# Fitting an antibody to a Streptomyces helicase-associated domain

The binder, an antibody Fv, covered a largely helical patch on a helicase-associated domain-containing protein from Streptomyces. This surface comprised one helix face, the loop leaving that helix, and a few neighbouring residues.

Target sequence: MQVCRRWETHLATARQFHAREGHLQPSRKHIEIVNGEEIKLGTFLDNTRRRATKLSAERRDALNTLDMHW

Starting heavy and light chains: VH: EVQLVESGGGVVQPGGSLRLSCAASGFTLSSDPMHWVRQAPGKGLEWVSVISAEDGRTYYADSVKGRFSISRDDSKNSLYLQMNSLRTEDTALYYCAKLDIYFNPSTFDVYIMMDVWGQGTTVTVSS VL: QSVLTQPPSASGTPGQRVTISCSGSSSNIGYNDVNWYQQLPGTAPKLLIYSNNKRASGVPDRFSGSKSGTSASLAISGLQSEDEADYYCAAFDRGNKTVFGGGTKLTVL

The two are predicted to dock like this:
């Protein structure tokens, strides 16, 4: 059984990447290291784009502040 | 010990050019975003430019866009600011600063701060 | 003109509490944490407060920060003469920019 990632973990991962690289356009297969843990940030962003219409306004706004490209 | 030392400041005429340098020690400069921040005499801090860590993307304040170019040389562990078409309003003390990014594993918070500053190098643009 | 608005000056006597405000917008303070920098006369800025309310290493607990909406505040209790300095708020803004307040000159009377 795969372990599901909490939204807060993925948002923090996106924030770390954005602060370091100045954008939120990692490769689709990009893995970000957070506290020694591998987080599939590229996959998370791709999945979020596919499901954008189901995303709350709050979560969409949080990603937009990180320069999310939909 | 993490340190930043700026150099290359001086007196130039309007329309002139100058290149500032910032030598880093105690860390690998390309591992963290690096900033230039300036302070005109008797005035406040004004952000100038940033270069991102791995990808090397660059961003500029509107007041310098098109005239200034930030870059780095990883082999020398050094940051640069090329300043062209200088104006009297560019007169300032120029600092380089390192951005620190810290992940708190207990809360999942990400803290972002300029934690290391150099002492600055003075640029005077005057006829 | 600074993107973040601070009062240009503040003052107090030793032992008093003073506050310094910082006003921004949704594109900076509204979505991003606020840092505060102290600049003693003739020196480089030094990180004082990060993540809205956390003290940098070595900063006395009489310094505190807070954020509400698009505004932030730095408070200094038990004011001391060595607190006389310039204070700047800062935050990330849209477009990968960092923005600073105009600075507040604190005078200890």
């Amino acid at each position: 059984m795969q372990v599901c990632r909490r939204w807060e973990t993925h948002l923090a991962t996106a924030r770390q990447f954005h602060a370091r690289e100045g954008h939120l356009q990692p490769s689709r297969k990009h893995i970000e290291i957070v506290n020694g843990e591998e987080i599939k940030l590229g996959t998370f962003l791709d999945n979020t784009r596919r499901r954008a219409t189901k995303l709350s306004a709050e979560r969409r706004d949080a990603l937009n502040t990180l320069d999310m490209h939909w | 010990e993490v340190q930043l030392v700026e150099s290359g400041g001086g007196v130039v005429q309007p329309g002139g050019s100058l290149r500032l340098s910032c030598a880093a020690s105690g860390f690998t400069l390309s591992s963290d975003p690096m900033h230039w921040v300036r302070q005109a005499p008797g005035k406040g801090l004004e952000w100038v430019s940033v270069i991102s860590a791995e990808d090397g993307r660059t961003y500029y304040a509107d007041s310098v866009k098109g005239r200034f170019s930030i870059s780095r040389d990883d082999s020398k562990n050094s940051l640069y600011l090329q300043m062209n078409s200088l104006r009297t309003e560019d007169t300032a003390l120029y600092y380089c600063a390192k951005l620190d990014i810290y992940f708190n594993p207990s809360t999942f918070d990400v803290y972002i701060m300029m934690d290391v500053w150099g002492q600055g190098t003075t640029v005077t643009v005057s006829s | 003109q600074s993107v973040l608005t601070q009062p240009p000056s503040a003052s107090g006597t030793p032992g008093q509490r003073v506050t310094i405000s910082c006003s921004g917008s949704s594109s900076n303070i509204g979505y991003n944490d606020v840092n505060w920098y102290q600049q003693l006369p003739g020196t480089a800025p030094k990180l004082l407060i990060y993540s809205n309310n956390k003290r940098a290493s070595g900063v006395p607990d009489r310094f505190s920060g807070s954020k509400s909406g698009t505004s932030a505040s730095l408070a200094i209790s038990g004011l001391q003469s060595e607190d006389e300095a310039d204070y700047y708020c800062a935050a990330f803004d849209r477009g990968n920019k960092t923005v600073f307040g105009g600075g507040t000159k604190l005078t200890v009377l």

Numbering is sequential along each chain and follows no antibody scheme. The target's helix presented Ala12, Arg15, Gln16, Ala19, Arg20 and Glu21, followed by Gly22 and His23 in the loop. All structures were predicted, and every judgement of binding was computed from them rather than measured. Each candidate was built on, and compared with, the best design so far, called the working design.

## Light-chain Tyr31 to Ser

Tyr31, in CDR-L1, hydrogen-bonded to target Asp61 and lay against it and Thr65. What the mutation did to predicted binding was strengthen it, and this candidate became the working design. Serine only grazed Thr65. Lost contacts do not explain a gain, though removing the ring may have let the antibody settle better.

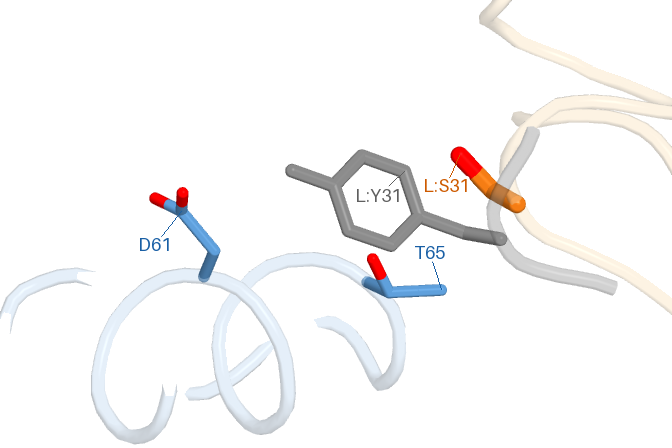
Light-chain Tyr31 to Ser beside target Asp61 and Thr65, with the old side chain gray, the new one orange and the target's residues blue. Here and below, any dashes link polar atoms that lie close in one sampled model; the text follows the consensus of the predictions, so the two can differ.

## Heavy-chain Ser31 to Ile, Glu54 to Ile and Val110 to Ile

Ser31 brushed target Arg20, Glu54 made a backbone hydrogen bond with target Glu21, and Val110 rested on target Ala12 and Arg15. As far as predicted binding went, the set was severely detrimental and was dropped. No reliable complex emerged, so no single isoleucine could be blamed.

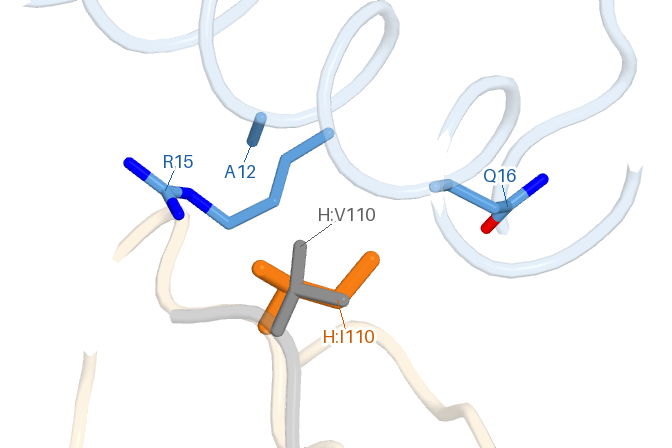
Heavy-chain Val110 to Ile near target Ala12, Arg15 and Gln16.

## Heavy-chain Pro33 to Gln, Ile101 to Val and Phe108 to Tyr

Pro33 touched target Arg20, Ile101 covered target Ala19 and Arg20, and Phe108 met target Thr9. With these mutations in place, the model fell far short of the working design, which stayed. The binder's placement became uncertain. Reduced nonpolar cover over the helix was one possible cause.

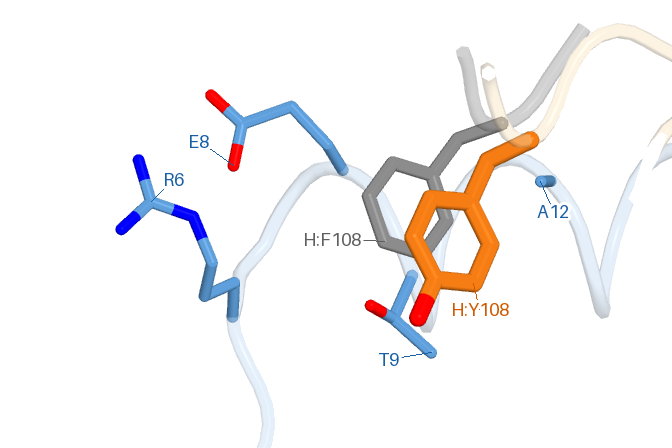
Heavy-chain Phe108 to Tyr near target Arg6, Glu8, Thr9 and Ala12.

## Heavy-chain Pro33 to Ala, Asp55 to Tyr and Tyr59 to Val

Pro33 leaned on target Arg20, Asp55 hydrogen-bonded with target Glu21 and His23, and Tyr59 bonded to target Gly22's backbone. The mutations weakened predicted binding and were discarded. Tyr55 lay against target Phe17, Glu21 and His23, but Ala33 scarcely reached the helix and Val59 lost steady contact. The missing bonds to His23 and Gly22 plausibly outweighed the new packing.

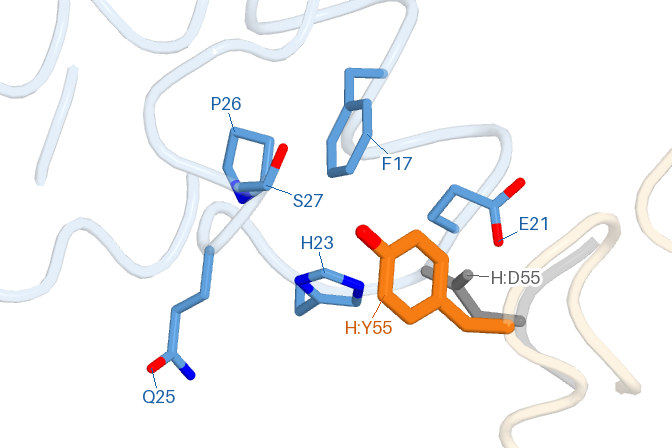
Heavy-chain Asp55 to Tyr among target Phe17, Glu21, His23, Gln25, Pro26 and Ser27.

## Heavy-chain Asp55 to Glu

Asp55, in CDR-H2, bonded to target His23 and, through the backbone, to target Glu21, despite sharing its charge. For computed binding, the mutation was detrimental, so aspartate stayed. Glutamate kept the His23 bond but lost the backbone bond and packing at Glu21, probably leaving the repulsion less well compensated.

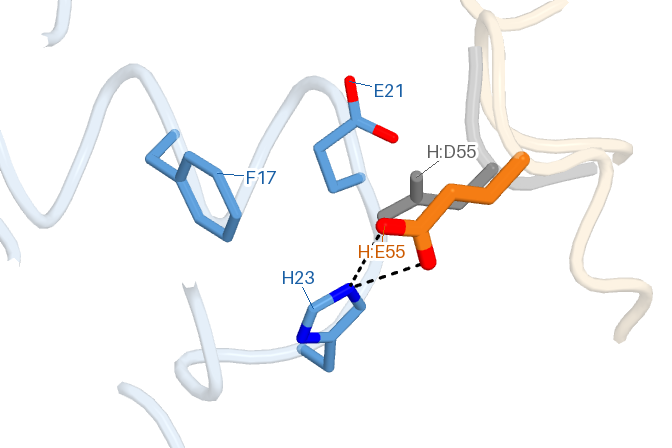
Heavy-chain Asp55 to Glu near target Phe17, Glu21 and His23.

## Heavy-chain Asp55 to Glu and Phe103 to Leu, light-chain Phe92 to Arg

Asp55 spanned target Glu21 and His23, Phe103 covered target Ala12, Val34 and Asn35, and Phe92 touched target His18. With this trio, the binder was predicted to outbind the working design, and all were carried forward.

Glu55 now retained the Glu21 contacts, Leu103 exchanged Asn35 for target Gln16, and Arg92 hydrogen-bonded to His18. Heavy-chain Glu54, Tyr59 and Phe108 also gained contacts along the helix. Since Glu55 alone had hurt, the gain presumably depended on one or both companions.

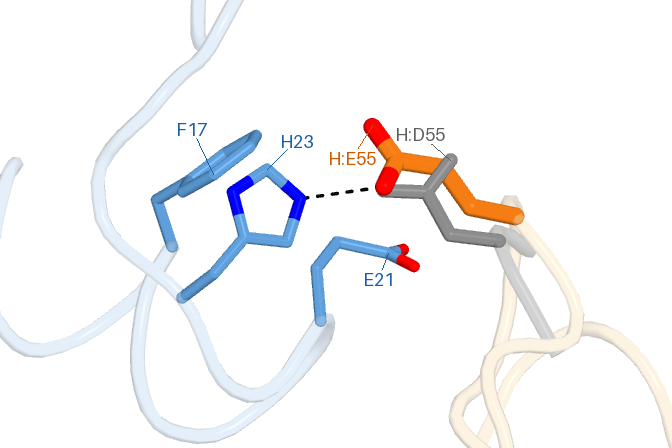
Heavy-chain Asp55 to Glu with target Phe17, Glu21 and His23.

## Light-chain Arg92 to Trp

Arg92, in CDR-L3, hydrogen-bonded to target His18. The mutation sharply weakened predicted binding and was rejected. Tryptophan lay against His18 without that bond, and the recently gained contacts of heavy-chain Glu54, Tyr59 and Phe108 vanished. Although the light chain gained contacts, the rigid ring may have shifted the heavy chain unfavourably.

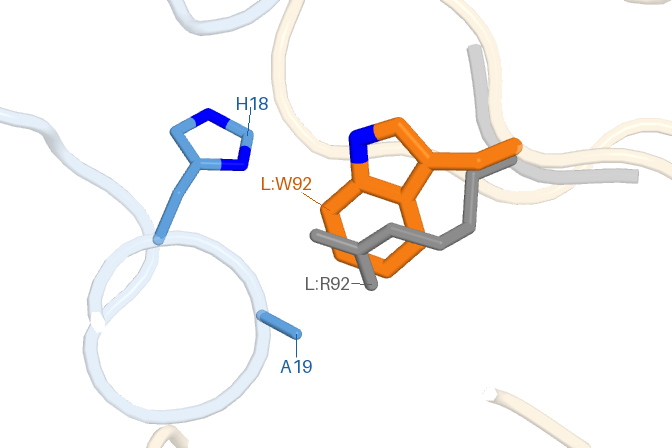
Light-chain Arg92 to Trp beside target His18 and Ala19.

## Heavy-chain Pro33 to Tyr, Leu103 to Lys and Phe108 to Arg

Pro33 met target Arg20, Leu103 covered target Ala12, Gln16 and Val34, and Phe108 covered target Thr9 and Ala12. The combination was highly detrimental to modelled binding and was set aside. No dependable arrangement was found. Positive charges may have suited this partly nonpolar patch poorly, or tyrosine may have crowded the helix.

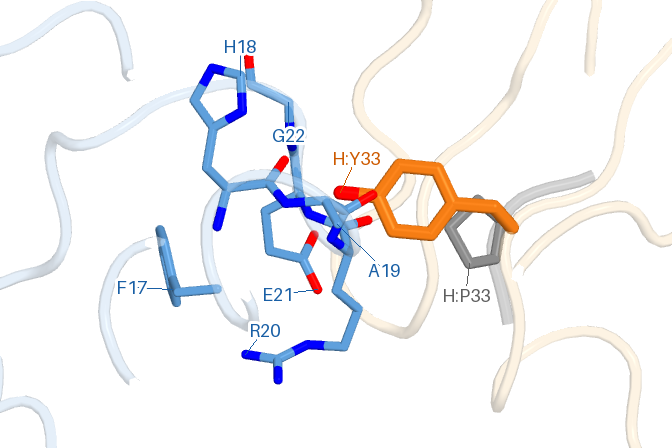
Heavy-chain Pro33 to Tyr, laid onto the earlier design's pose, beside target Phe17 through Gly22.

## Heavy-chain Ser52 to Gly

Ser52 sat against target Glu21 and hydrogen-bonded to it. With glycine in place, the binder was predicted to underperform the working design badly, so serine stayed. Gly52 hardly reached the target, while heavy-chain Glu54 and Tyr59 each lost a contact. The hydroxyl probably both satisfied the target's carboxylate and steadied CDR-H2.

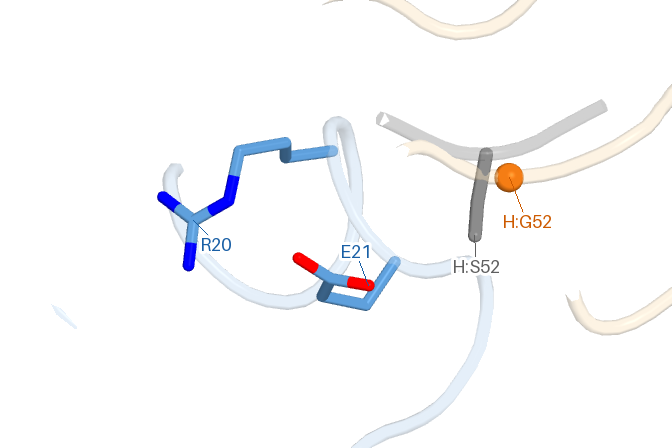
Heavy-chain Ser52 to Gly near target Arg20 and Glu21.

## Heavy-chain Ile101 to Leu

Ile101, in CDR-H3, lay across target Gln16, Ala19 and Arg20. What leucine did to computed binding was weaken it, and it was not kept. It touched the same residues, so the contacts offered no explanation. Isoleucine's branch nearer the backbone may have fitted more snugly.

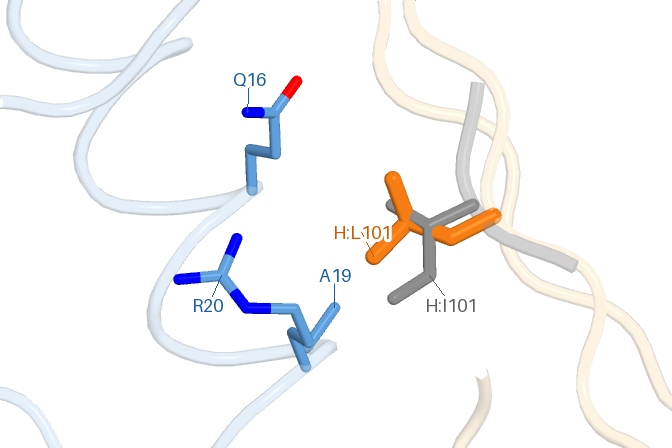
Heavy-chain Ile101 to Leu against target Gln16, Ala19 and Arg20.

## Heavy-chain Glu54 to Lys and Pro105 to Ile, light-chain Arg92 to Tyr

Glu54 contacted target Arg20 and Glu21, Pro105 touched target Asn35, and Arg92 bonded to target His18. As far as predicted binding went, the set was detrimental and was abandoned. Lys54 brought positive charge near Arg20, Ile105 moved to target Val34, and Tyr92 touched His18 without bonding. Repulsion and the lost bond were both plausible causes.

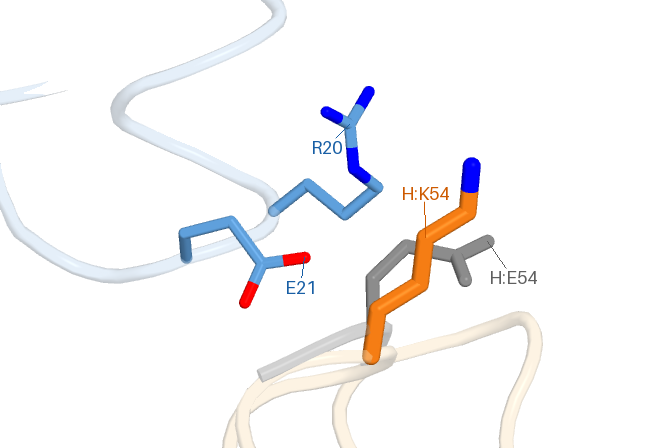
Heavy-chain Glu54 to Lys beside target Arg20 and Glu21.

## Heavy-chain Leu99 to Gln

Leu99, in CDR-H3, only skimmed target Ala19. With glutamine in place, the model outbound the working design and replaced it. Gln99 hydrogen-bonded to the backbone of Ala19, and light-chain Ser31 settled against target Thr65. Carbonyls near a helix's end often lack partners, which probably made an amide more useful than a hydrocarbon here.

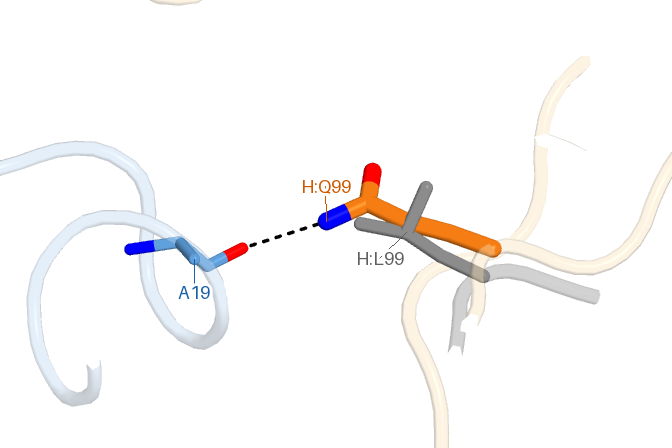
Heavy-chain Leu99 to Gln next to target Ala19.

## Heavy-chain Glu54 to Lys and Tyr59 to Val, light-chain Arg92 to Leu

Glu54 now formed a salt bridge with target Arg20, Tyr59 bonded to the backbone of target Glu21 and Gly22, and Arg92 only brushed target His18 and Ala19. The mutations greatly weakened predicted binding and were discarded. Lys54 just grazed Glu21, while Val59 and Leu92 made no lasting contact. The polar network around the helix end apparently unravelled, though no mutation was isolated.

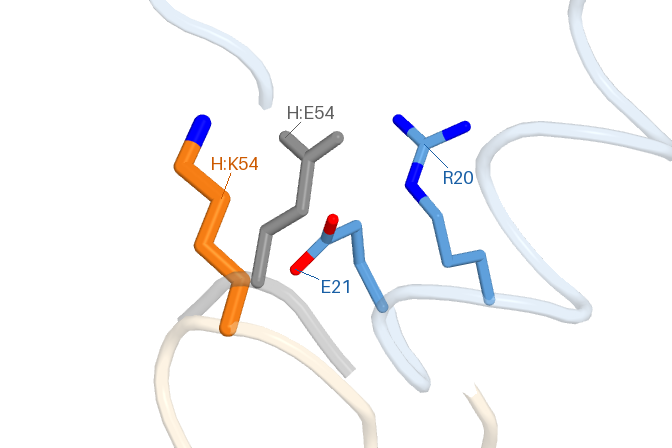
Heavy-chain Glu54 to Lys with target Arg20 and Glu21.

## Heavy-chain Glu55 to Gly

Glu55 lay against target Glu21 and His23, hydrogen-bonding with both. For modelled binding, glycine was strongly detrimental and was rejected. It made no steady contact, and heavy-chain Glu54 lost its salt bridge to target Arg20. The glutamate's contacts evidently mattered more than its repulsion from Glu21.

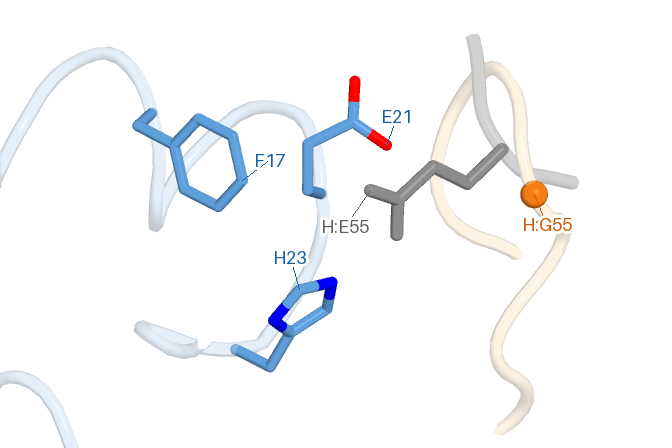
Heavy-chain Glu55 to Gly near target Phe17, Glu21 and His23.

## Heavy-chain Glu55 to Asp

Glu55 again began against target Glu21 and His23. With aspartate restored, the binder was predicted to underperform the working design, so glutamate stayed. Asp55 preserved the hydrogen bonds but lost the packing against His23. Aspartate had been preferred earlier, so the better length seemed to depend on the other mutations present.

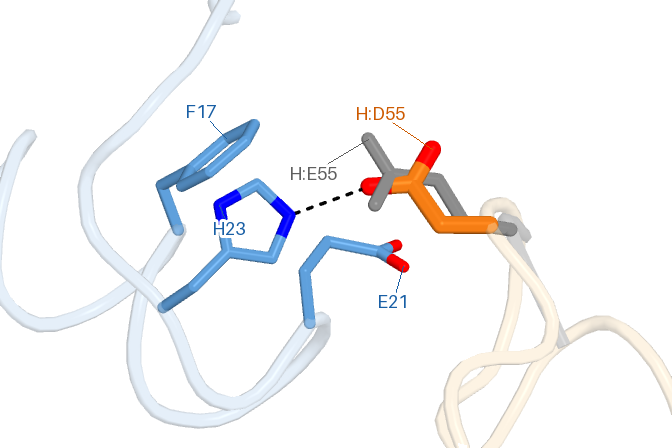
Heavy-chain Glu55 to Asp beside target Phe17, Glu21 and His23.

## Heavy-chain Glu54 to Thr

Glu54 paired with target Arg20 but sat near the like-charged target Glu21. What threonine did to predicted binding was leave it about as it was, and the working design stood. Thr54 gave up the salt bridge, shed the repulsion and added a hydrogen bond to Glu21. These effects may have cancelled.

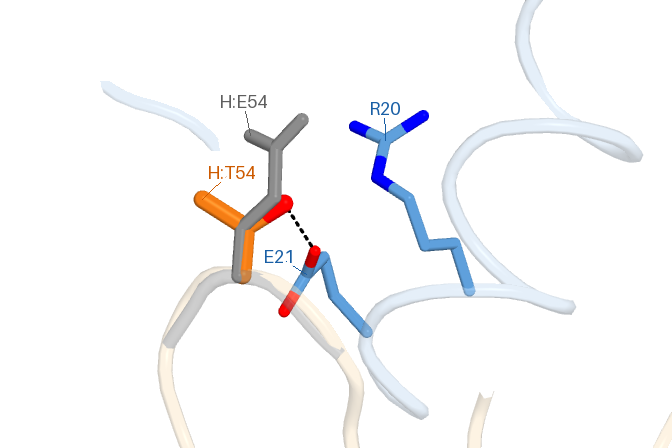
Heavy-chain Glu54 to Thr near target Arg20 and Glu21.

## Heavy-chain Ile112 to Leu

Ile112, in CDR-H3, rested on target Ala19. As far as computed binding went, leucine was detrimental and was dropped. It still covered Ala19, while heavy-chain Val110 gained target Gln16 and light-chain Ser31 lost target Thr65. These changes gave no clear explanation beyond a possible difference in fit.

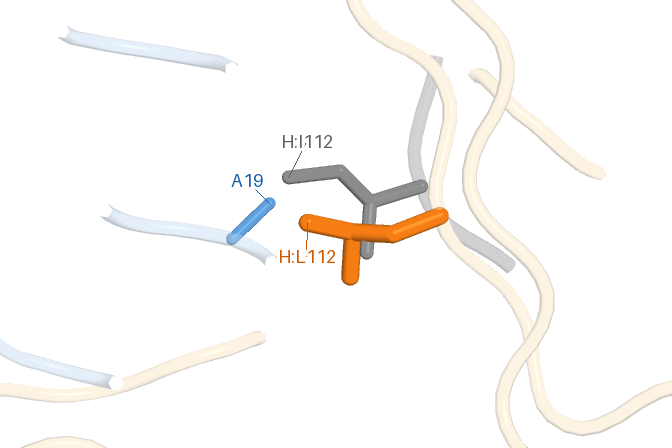
Heavy-chain Ile112 to Leu against target Ala19.

## Heavy-chain Gly56 to Asp

Gly56, in CDR-H2, had only glancing contact with target Glu21. With aspartate in place, the model fell far below the working design, and glycine stayed. Asp56 was similarly remote, so direct contacts explained little. The turn may have needed glycine's backbone freedom, or suffered from another acid beside heavy-chain Glu54 and Glu55.

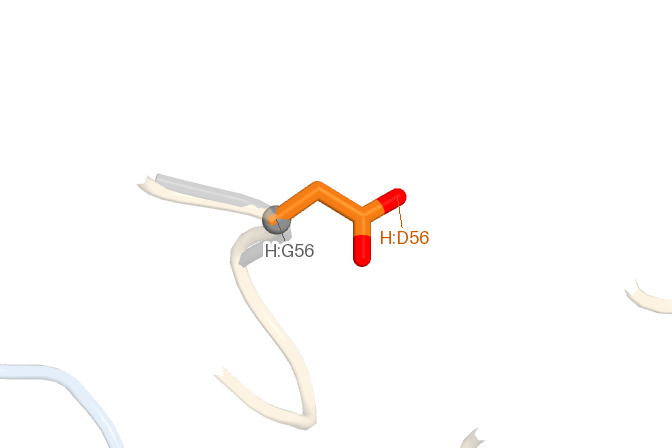
Heavy-chain Gly56 to Asp, with no target residue close enough to be drawn.

## What the target wants from a binder

The best design was the candidate that introduced heavy-chain Gln99. It also carried heavy-chain Glu55 and Leu103 and light-chain Ser31 and Arg92. Its interface was confidently modelled, and it was predicted to bind far better than the starting antibody.

Final sequences: VH: EVQLVESGGGVVQPGGSLRLSCAASGFTLSSDPMHWVRQAPGKGLEWVSVISAEEGRTYYADSVKGRFSISRDDSKNSLYLQMNSLRTEDTALYYCAKQDIYLNPSTFDVYIMMDVWGQGTTVTVSS VL: QSVLTQPPSASGTPGQRVTISCSGSSSNIGSNDVNWYQQLPGTAPKLLIYSNNKRASGVPDRFSGSKSGTSASLAISGLQSEDEADYYCAARDRGNKTVFGGGTKLTVL

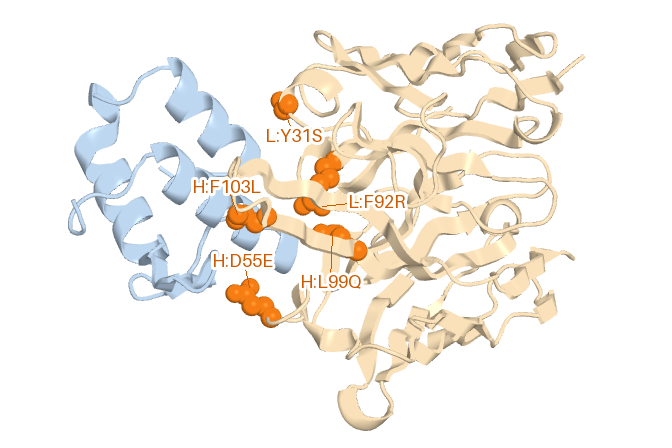
The whole final complex, with the target pale blue, the binder pale orange and side chains that differ from the start as orange spheres.

The predictions favored polar partners around the target's helix end and loop, from Ala19 to His23. On the heavy chain, these were a hydroxyl at Ser52, a long acid at Glu55 in the final context, and an amide at Gln99. Heavy-chain Tyr59 also bonded to the target's backbone, though it was never changed alone. Heavy-chain position 54 accepted glutamate or threonine, so its salt bridge appeared replaceable.

Along the helix face, the models favored nonpolar cover, with isoleucine preferred to leucine at heavy-chain positions 101 and 112. Heavy-chain Pro33, Leu103, Phe108 and Val110 completed that cover, although their separate contributions were unresolved. On the light chain, serine was preferred to tyrosine at position 31, and arginine to tryptophan at 92.

The predictions argued against glycine at heavy-chain positions 52 and 55, and against aspartate in place of heavy-chain Gly56. Lysine at heavy-chain 54 and replacements of heavy-chain Pro33 appeared only in losing combinations, so they warranted caution without being individually ruled out.